Researcher: The site on this DUF503 domain-containing protein from Youngiibacter spans helices and strands, with acidic, basic and greasy side chains close together. How does a nanobody complement that mixture? Both chains are numbered sequentially.

The target: MIHTAIGRFTLRADHVNSLKEKRSIVSGLKSRVSSRFNASTCEADLMDSHKDIVIGVAVVSGSKETAMREMGRIADFIDLNGVAELISEEIEIHSF

The starting nanobody: EVQLVESGGGLVQAGGSLRLSCVASGIDISDNRMAWYRQPPGNERDWVATIRLTILNYADSVKGRFTVSRDNAKNTLYLQMNSLEPEDTATYYCWDVIADIWGQGTLVTVSS

Backbone model:
């Protein structure tokens, strides 16, 4: 069985006042996640907002629990990023 | 030694309610990513819900019926189960997701 965890993380950076500054934060966060975890990342929504960020993340595993645990580690890592506040997370597990 | 101990399971009629507890010892779970899983008889464990700080996620099958909460003073995680149905019959486990520590489970049986 192939199991995927998909996470949608909404962050807010109240101190950010430009799309350029936001894109730098987004690029840095995506890079840090990809370098620490075996995960695929994207900016998933709200590209025109200066302060709100939506990051999408995907992981694959042979076990539902391992997929959920790895996504939980990624979510906690995102929450501790230091430049934006994690406001919500939505995590789903899909199996083939 | 770190332990998670579930309690509060039992027999309940369909439409009824139960509140499960998961008491942690040897570890402070106040800020931890905690989850509830269930294993129906003869089936694999299924995810039920996750809590971290104030962020809650629920499986579609339990949304609107189940509520996760915690009492930090008692180092205890709760699962409030309302509108129970026979399909909810399972052994329920709590899990400290990052520490990878499981409780031994509490059995919930929902009769029609």
């Amino acid at each position: 069985m192939i199991h995927t965890a998909i996470g949608r993380f909404t962050l807010r950076a109240d101190h950010v006042n430009s799309l350029k500054e936001k894109r730098s934060i987004v690029s840095g966060l995506k890079s840090r996640v990809s370098s620490r975890f075996n995960a695929s990342t994207c900016e998933a929504d709200l590209m025109d907002s200066h302060k709100d960020i939506v990051i999408g993340v995907a992981v694959v595993s042979g076990s539902k629990e391992t997929a959920m645990r790895e996504m939980g580690r990624i979510a906690d890592f995102i929450d501790l990023n230091g430049v934006a506040e994690l406001i919500s997370e939505e995590i789903e597990i899909h199996s083939f | 030694e770190v332990q998670l101990v579930e309690s509060g399971g039992g027999l309940v009629q369909a439409g009824g309610s139960l509140r499960l507890s998961c008491v942690a010892s040897g570890i402070d779970i106040s800020d931890n990513r905690m989850a509830w899983y269930r294993q129906p008889p003869g089936n694999e464990r299924d995810w039920v819900a996750t809590i971290r700080l104030t962020i809650l996620n629920y499986a579609d099958s339990v949304k609107g019926r189940f509520t996760v909460s915690r009492d930090n003073a008692k180092n205890t995680l709760y699962l409030q189960m309302n509108s129970l149905e026979p399909e909810d019959t399972a052994t329920y486990y709590c899990w400290d997701v990052i520490a990878d520590i499981w409780g031994q489970g509490t059995l919930v049986t929902v009769s029609s």

Modeller: Every structure and binding effect here comes from computation, not measurement.

Researcher: The binder's Ile55, in CDR2, rests against the target's Leu86 and Glu89. Does predicted binding rise after Ile55Lys?

Modeller: No, it falls, and the complex has no reliable placement. Despite the acid nearby, a long, charged chain may be a poor substitute for compact packing.

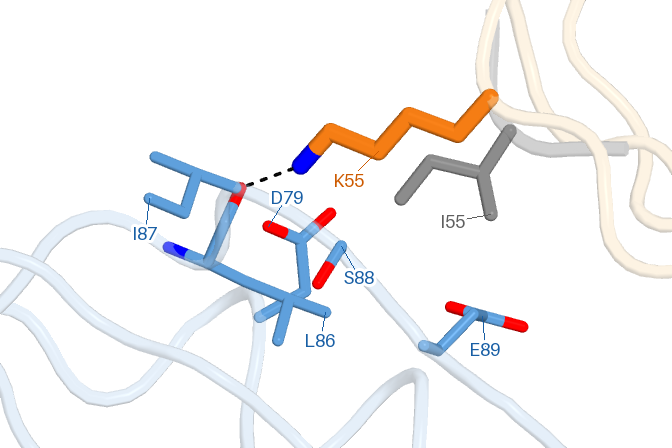
Ile55Lys near the target's Leu86 and Glu89, with the old side chain gray, the new one orange and target residues blue. The close-ups each come from a single predicted structure, whose polar contacts are dashed; a bond that most other predictions lack is treated as absent in the text.

Researcher: In CDR1, Arg33 forms salt bridges with the target's Asp76 and Glu89 and hydrogen-bonds to its Gly72 backbone. Asn57 bonds to that Glu89's backbone. How would Arg33Trp + Asn57Val change the interaction?

Modeller: It would weaken it greatly, the predictions say, leaving the pose uncertain. Both polar anchors are removed, so either loss could be responsible.

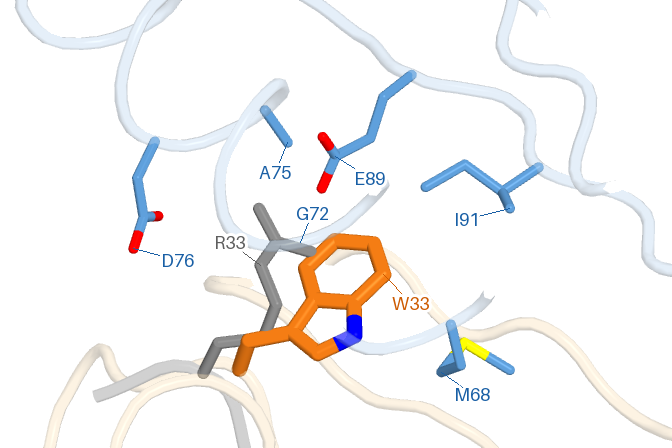
Arg33Trp with the target's Gly72, Asp76 and Glu89.

Researcher: Asn32 has no lasting contact, while Trp95 in CDR3 lies against the target's Glu65, Met68 and Arg69. Is the effect of Asn32Lys + Trp95Leu positive, negative or null?

Modeller: Positive in the prediction, making this the best design so far. Neither new residue holds a steady contact. Asn57 gains a hydrogen bond to the target's Ile91 backbone, while Val97 and Ile98 lose their backbone bonds to its Arg69. Less bulk might let the binder settle differently, but neither replacement can be credited alone.

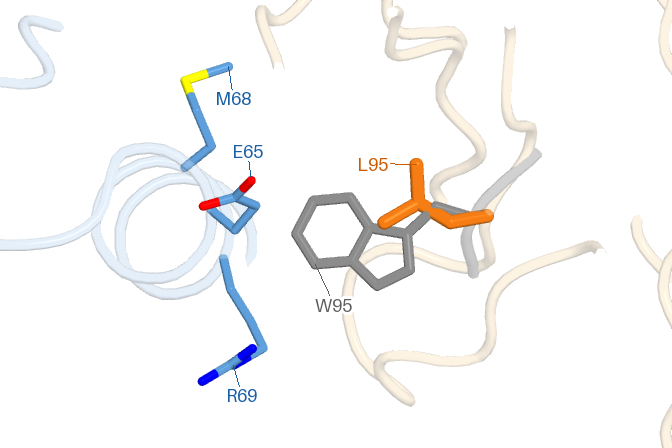
Trp95Leu with the target's Glu65, Met68 and Arg69.

Researcher: Ile98 in CDR3 sits against the target's Gly72 and Arg73. Does Ile98Tyr strengthen binding?

Modeller: No, modelled binding gets much weaker. Tyrosine meets the target's Asp76 instead, and the pose shifts. Arg33 gains a salt bridge to the target's Asp79, but Val97 and Asp100 lose packing against its Arg69, and Trp102 against its Glu65. The ring is probably too large to lie so close to the helix.

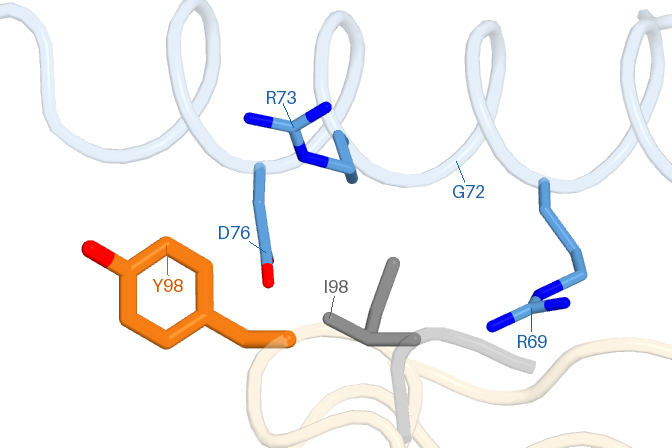
Ile98Tyr with the target's Gly72, Arg73 and Asp76.

Researcher: Arg52 pairs with the target's Asp76 and Asp79, and Leu53 only grazes the latter. Does binding rise after Arg52Tyr + Leu53Phe?

Modeller: No, predicted binding falls sharply, with no dependable pose. Losing the charge that serves both aspartates is the likely cause, though the phenylalanine may contribute.

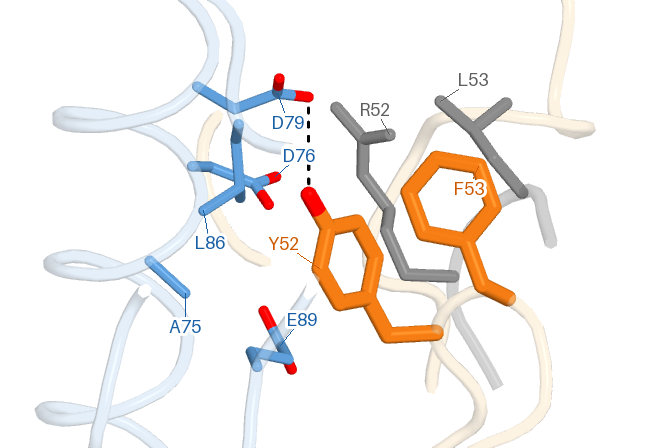
Arg52Tyr + Leu53Phe with the target's Asp76 and Asp79.

Researcher: Ile55 now touches the target's Glu89, and Ile98 its Gly72 and Arg73. What would Ile55Arg + Ile98Phe do?

Modeller: It would greatly weaken the modelled interaction. Arg55 makes salt bridges to the target's Asp79 and Glu89, bonds to its Leu86 backbone and touches its Ser88, yet Phe98 keeps only the Arg73 contact. A ring at 98 may again be costly, though this step cannot separate the two. Extra contacts need not mean a better design.

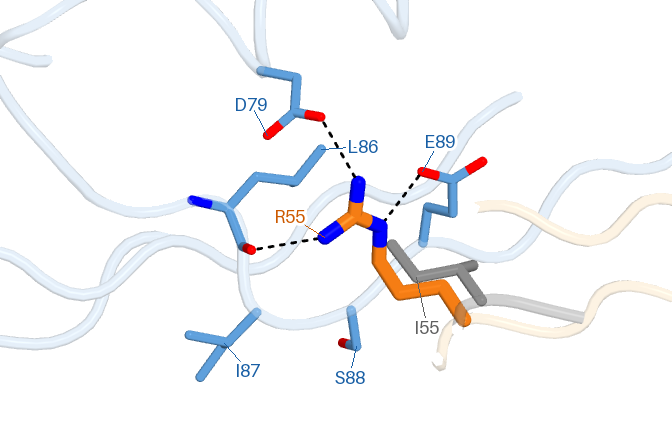
Ile55Arg with the target's Asp79, Leu86, Ser88 and Glu89.

Researcher: Arg33 lies over the target's Gly72 and bridges its Asp76 and Glu89. Is the effect of Arg33Tyr positive, negative or null?

Modeller: Strongly negative by computation, and the docking is unresolved. Tyrosine offers a flat surface but no positive charge, which probably leaves both acids unmatched.

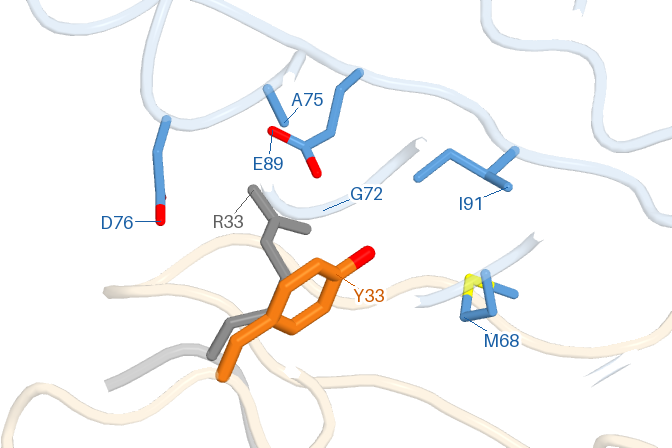
Arg33Tyr with the target's Gly72, Asp76 and Glu89.

Researcher: Does Ile55Val + Ile98Trp strengthen binding? The first isoleucine touches the target's Glu89, the second its Gly72 and Arg73.

Modeller: No, it is predicted to get much weaker, and no trustworthy pose emerges. That fits the other aromatics at 98, although valine's shorter reach could also matter.

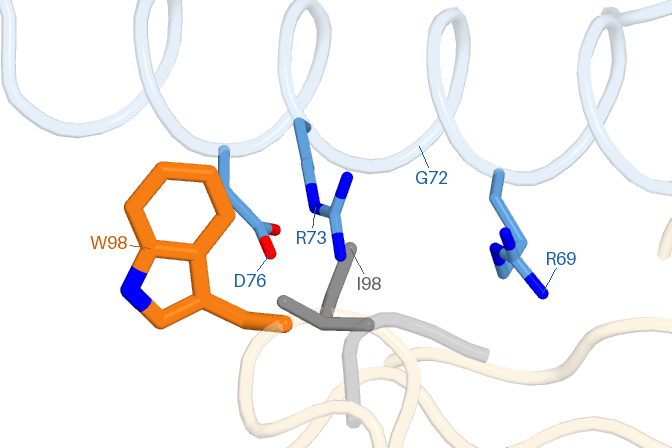
Ile98Trp with the target's Gly72, Arg73 and Asp76.

Researcher: Beside Ile55 and its contact with the target's Glu89, Asn57 bonds to the backbone of Glu89 and Ile91 and touches Glu90. Does binding rise after Ile55Tyr + Asn57His?

Modeller: No, computed binding falls steeply, and the arrangement is uncertain. Asparagine's amide can donate and accept hydrogen bonds along a strand, a geometry histidine may not reproduce. Tyrosine's bulk could also be responsible.

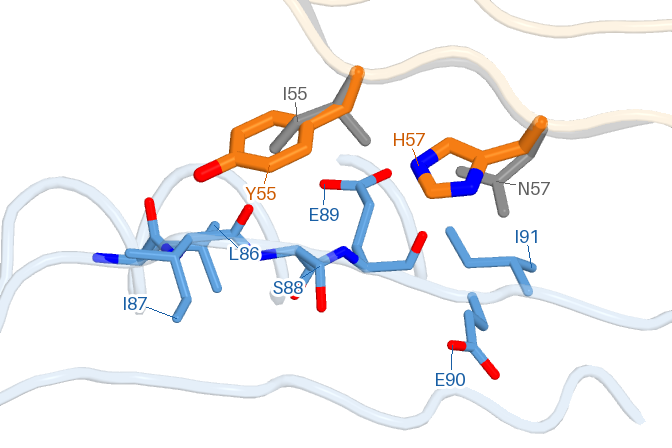
Ile55Tyr + Asn57His laid onto the earlier design's pose, beside the target's Glu89, Glu90 and Ile91.

Researcher: Leu56 has no lasting contact, and Asp100 lies against the target's Arg69 in a salt bridge. How would Leu56Ala + Asp100Glu change things?

Modeller: It would strengthen predicted binding, so this becomes the best design so far. Ala56 stays out of contact, and Glu100 touches Arg69 without the salt bridge. Trp47 gains packing against the target's Ile93, and Arg52 against its Asp76. A subtle reseating may help, but which replacement causes it is unclear.

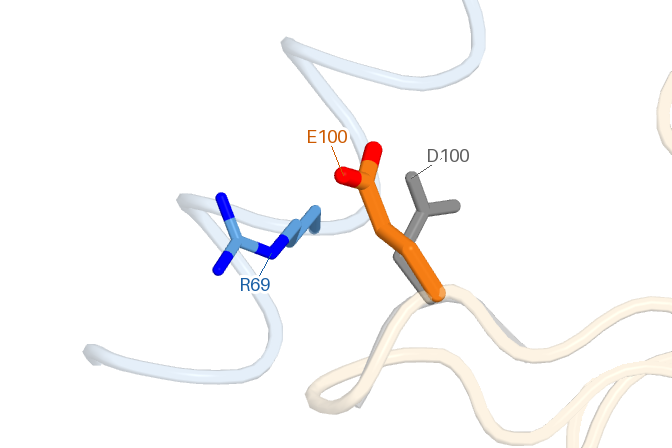
Asp100Glu with the target's Arg69.

Researcher: Ile55 now rests against the target's Ser88 and Glu89. Is the effect of Ile55His positive, negative or null?

Modeller: Positive, as modelled, and it is carried forward. Histidine keeps both contacts, and Asn57 regains a hydrogen bond to the Glu89 backbone. A compact polar ring may suit this polar strand while helping to position Asn57.

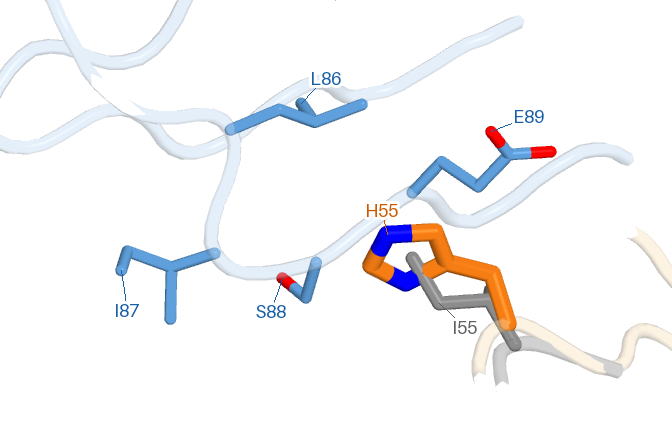
Ile55His with the target's Ser88 and Glu89.

Researcher: Thr54 makes no steady contact with the target. Does Thr54Ser strengthen binding?

Modeller: No, predicted binding stays about the same, so threonine remains. Serine makes no steady contact either, and the missing methyl group seems unimportant.

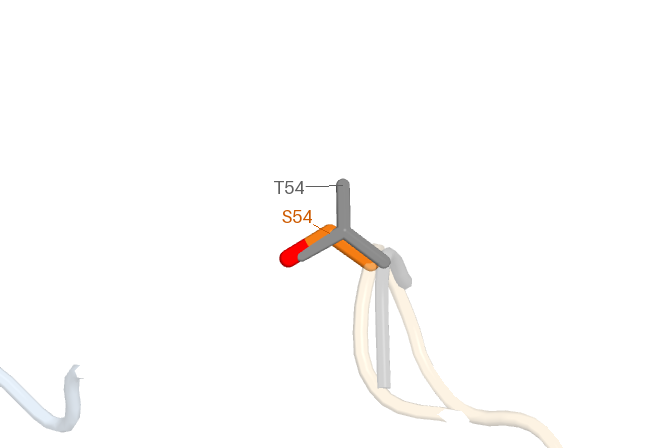
Thr54Ser, with no target residue close enough to draw.

Researcher: Leu53 just brushes the target's Asp79. Does binding rise after Leu53Asn?

Modeller: No, it stays flat in the prediction, and leucine is kept. Asparagine is equally marginal, and Arg52 loses some packing against the target's Asp76. This position is probably too peripheral for polarity to matter much.

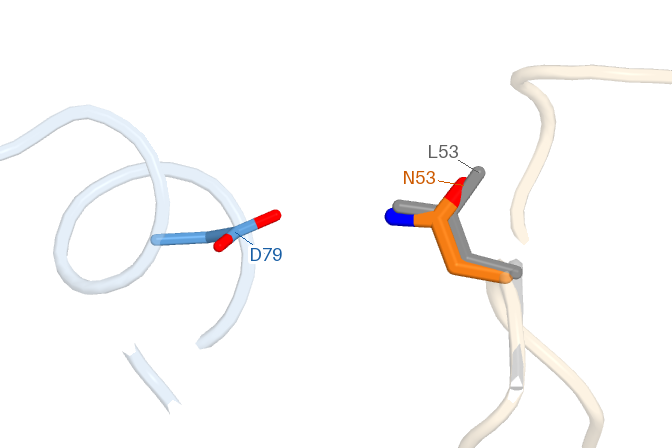
Leu53Asn with the target's Asp79.

Researcher: Arg33 bonds to the target's Gly72 backbone and pairs with its Asp76 and Glu89. How would Arg33Lys change the interaction?

Modeller: It would weaken it severely, by prediction, with no credible pose. Charge alone appears insufficient. Arginine's broad guanidinium group can engage several partners in a way lysine's single amine probably cannot.

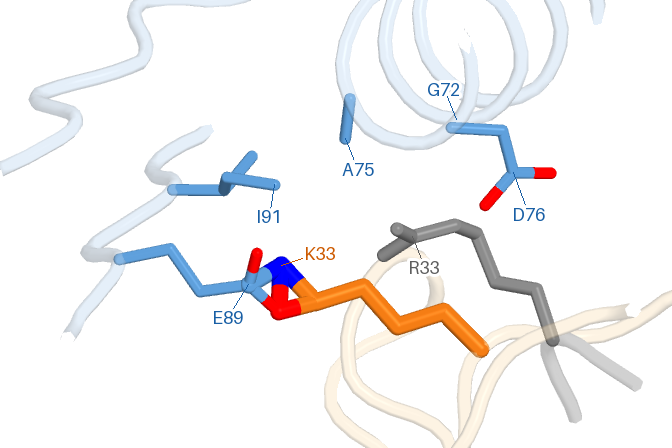
Arg33Lys with the target's Gly72, Asp76 and Glu89.

Researcher: And Arg33Ser, facing those same three target residues: positive, negative or null?

Modeller: The computed effect is strongly negative, and the pose is again uncertain. Serine presumably lacks both the reach and the charge.

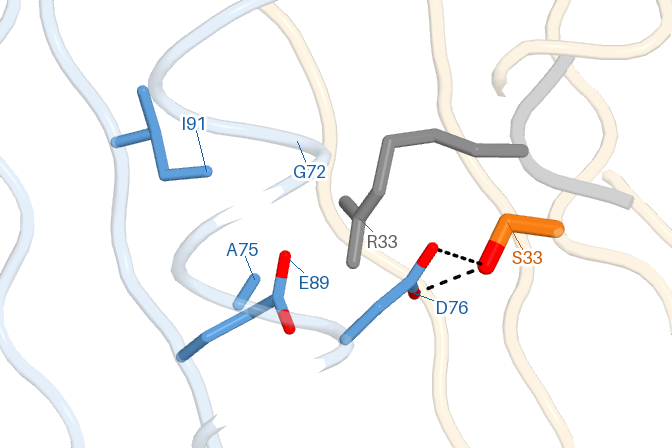
Arg33Ser with the target's Gly72, Asp76 and Glu89.

Researcher: Thr54 is still out of contact, while Glu100 now both touches and salt-bridges the target's Arg69. Does Thr54Ser + Glu100Asp strengthen binding?

Modeller: No, modelled binding stays about the same, so neither is kept. Ser54 has no steady contact. Asp100 retains the salt bridge without the packing, and Ile98 loses a backbone bond to Arg69. Since Thr54Ser alone changes little, either acid seems adequate at 100.

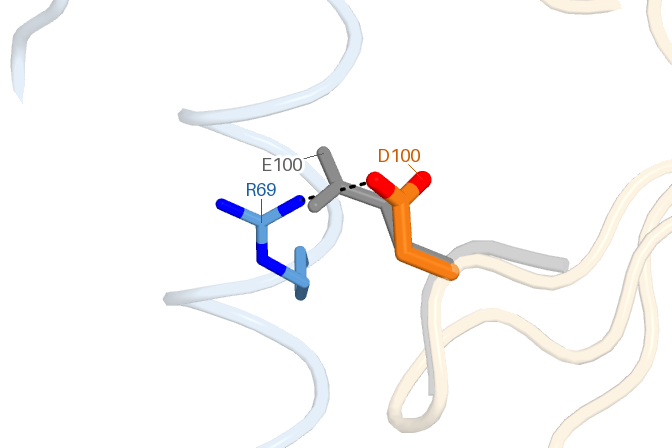
Glu100Asp with the target's Arg69.

Researcher: Which design is best overall?

Modeller: The one carrying Asn32Lys + Leu56Ala + Ile55His + Trp95Leu + Asp100Glu. It is predicted to bind far better than the start, with a confidently modelled interface.

Its sequence: EVQLVESGGGLVQAGGSLRLSCVASGIDISDKRMAWYRQPPGNERDWVATIRLTHANYADSVKGRFTVSRDNAKNTLYLQMNSLEPEDTATYYCLDVIAEIWGQGTLVTVSS

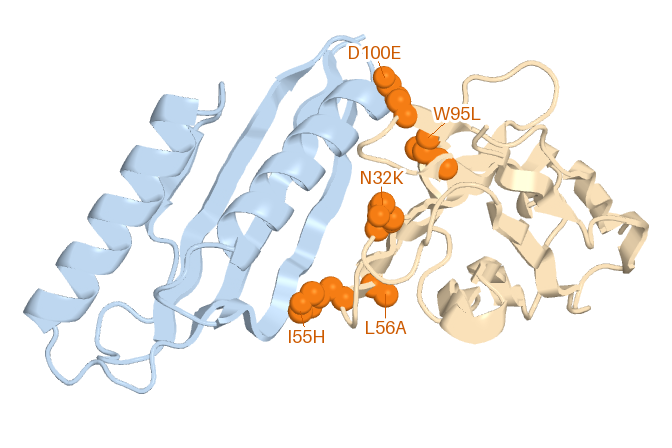
The whole final complex, with the target pale blue, the binder pale orange and side chains that differ from the start as orange spheres.

Researcher: What does this target want from a binder?

Modeller: The predictions favor arginine at binder position 33, spanning the target's Gly72, Asp76 and Glu89. They also support Arg52 facing its Asp76 and Asp79, and Asn57 along its strand backbone, though those two are only replaced in pairs. They favor histidine at 55, isoleucine at 98 against the helix, and an acid at 100 for the target's Arg69.

The framework contributes too, though these residues are never varied: Tyr37 and Trp102 meet the target's Glu65, Trp47 its Met68 and Ile93, and Asp46 its Lys64. Positions 53 and 54 tolerate asparagine and serine respectively. The predictions argue against aromatics at 98, lysine at 55, and giving up Arg33, even for another positive charge.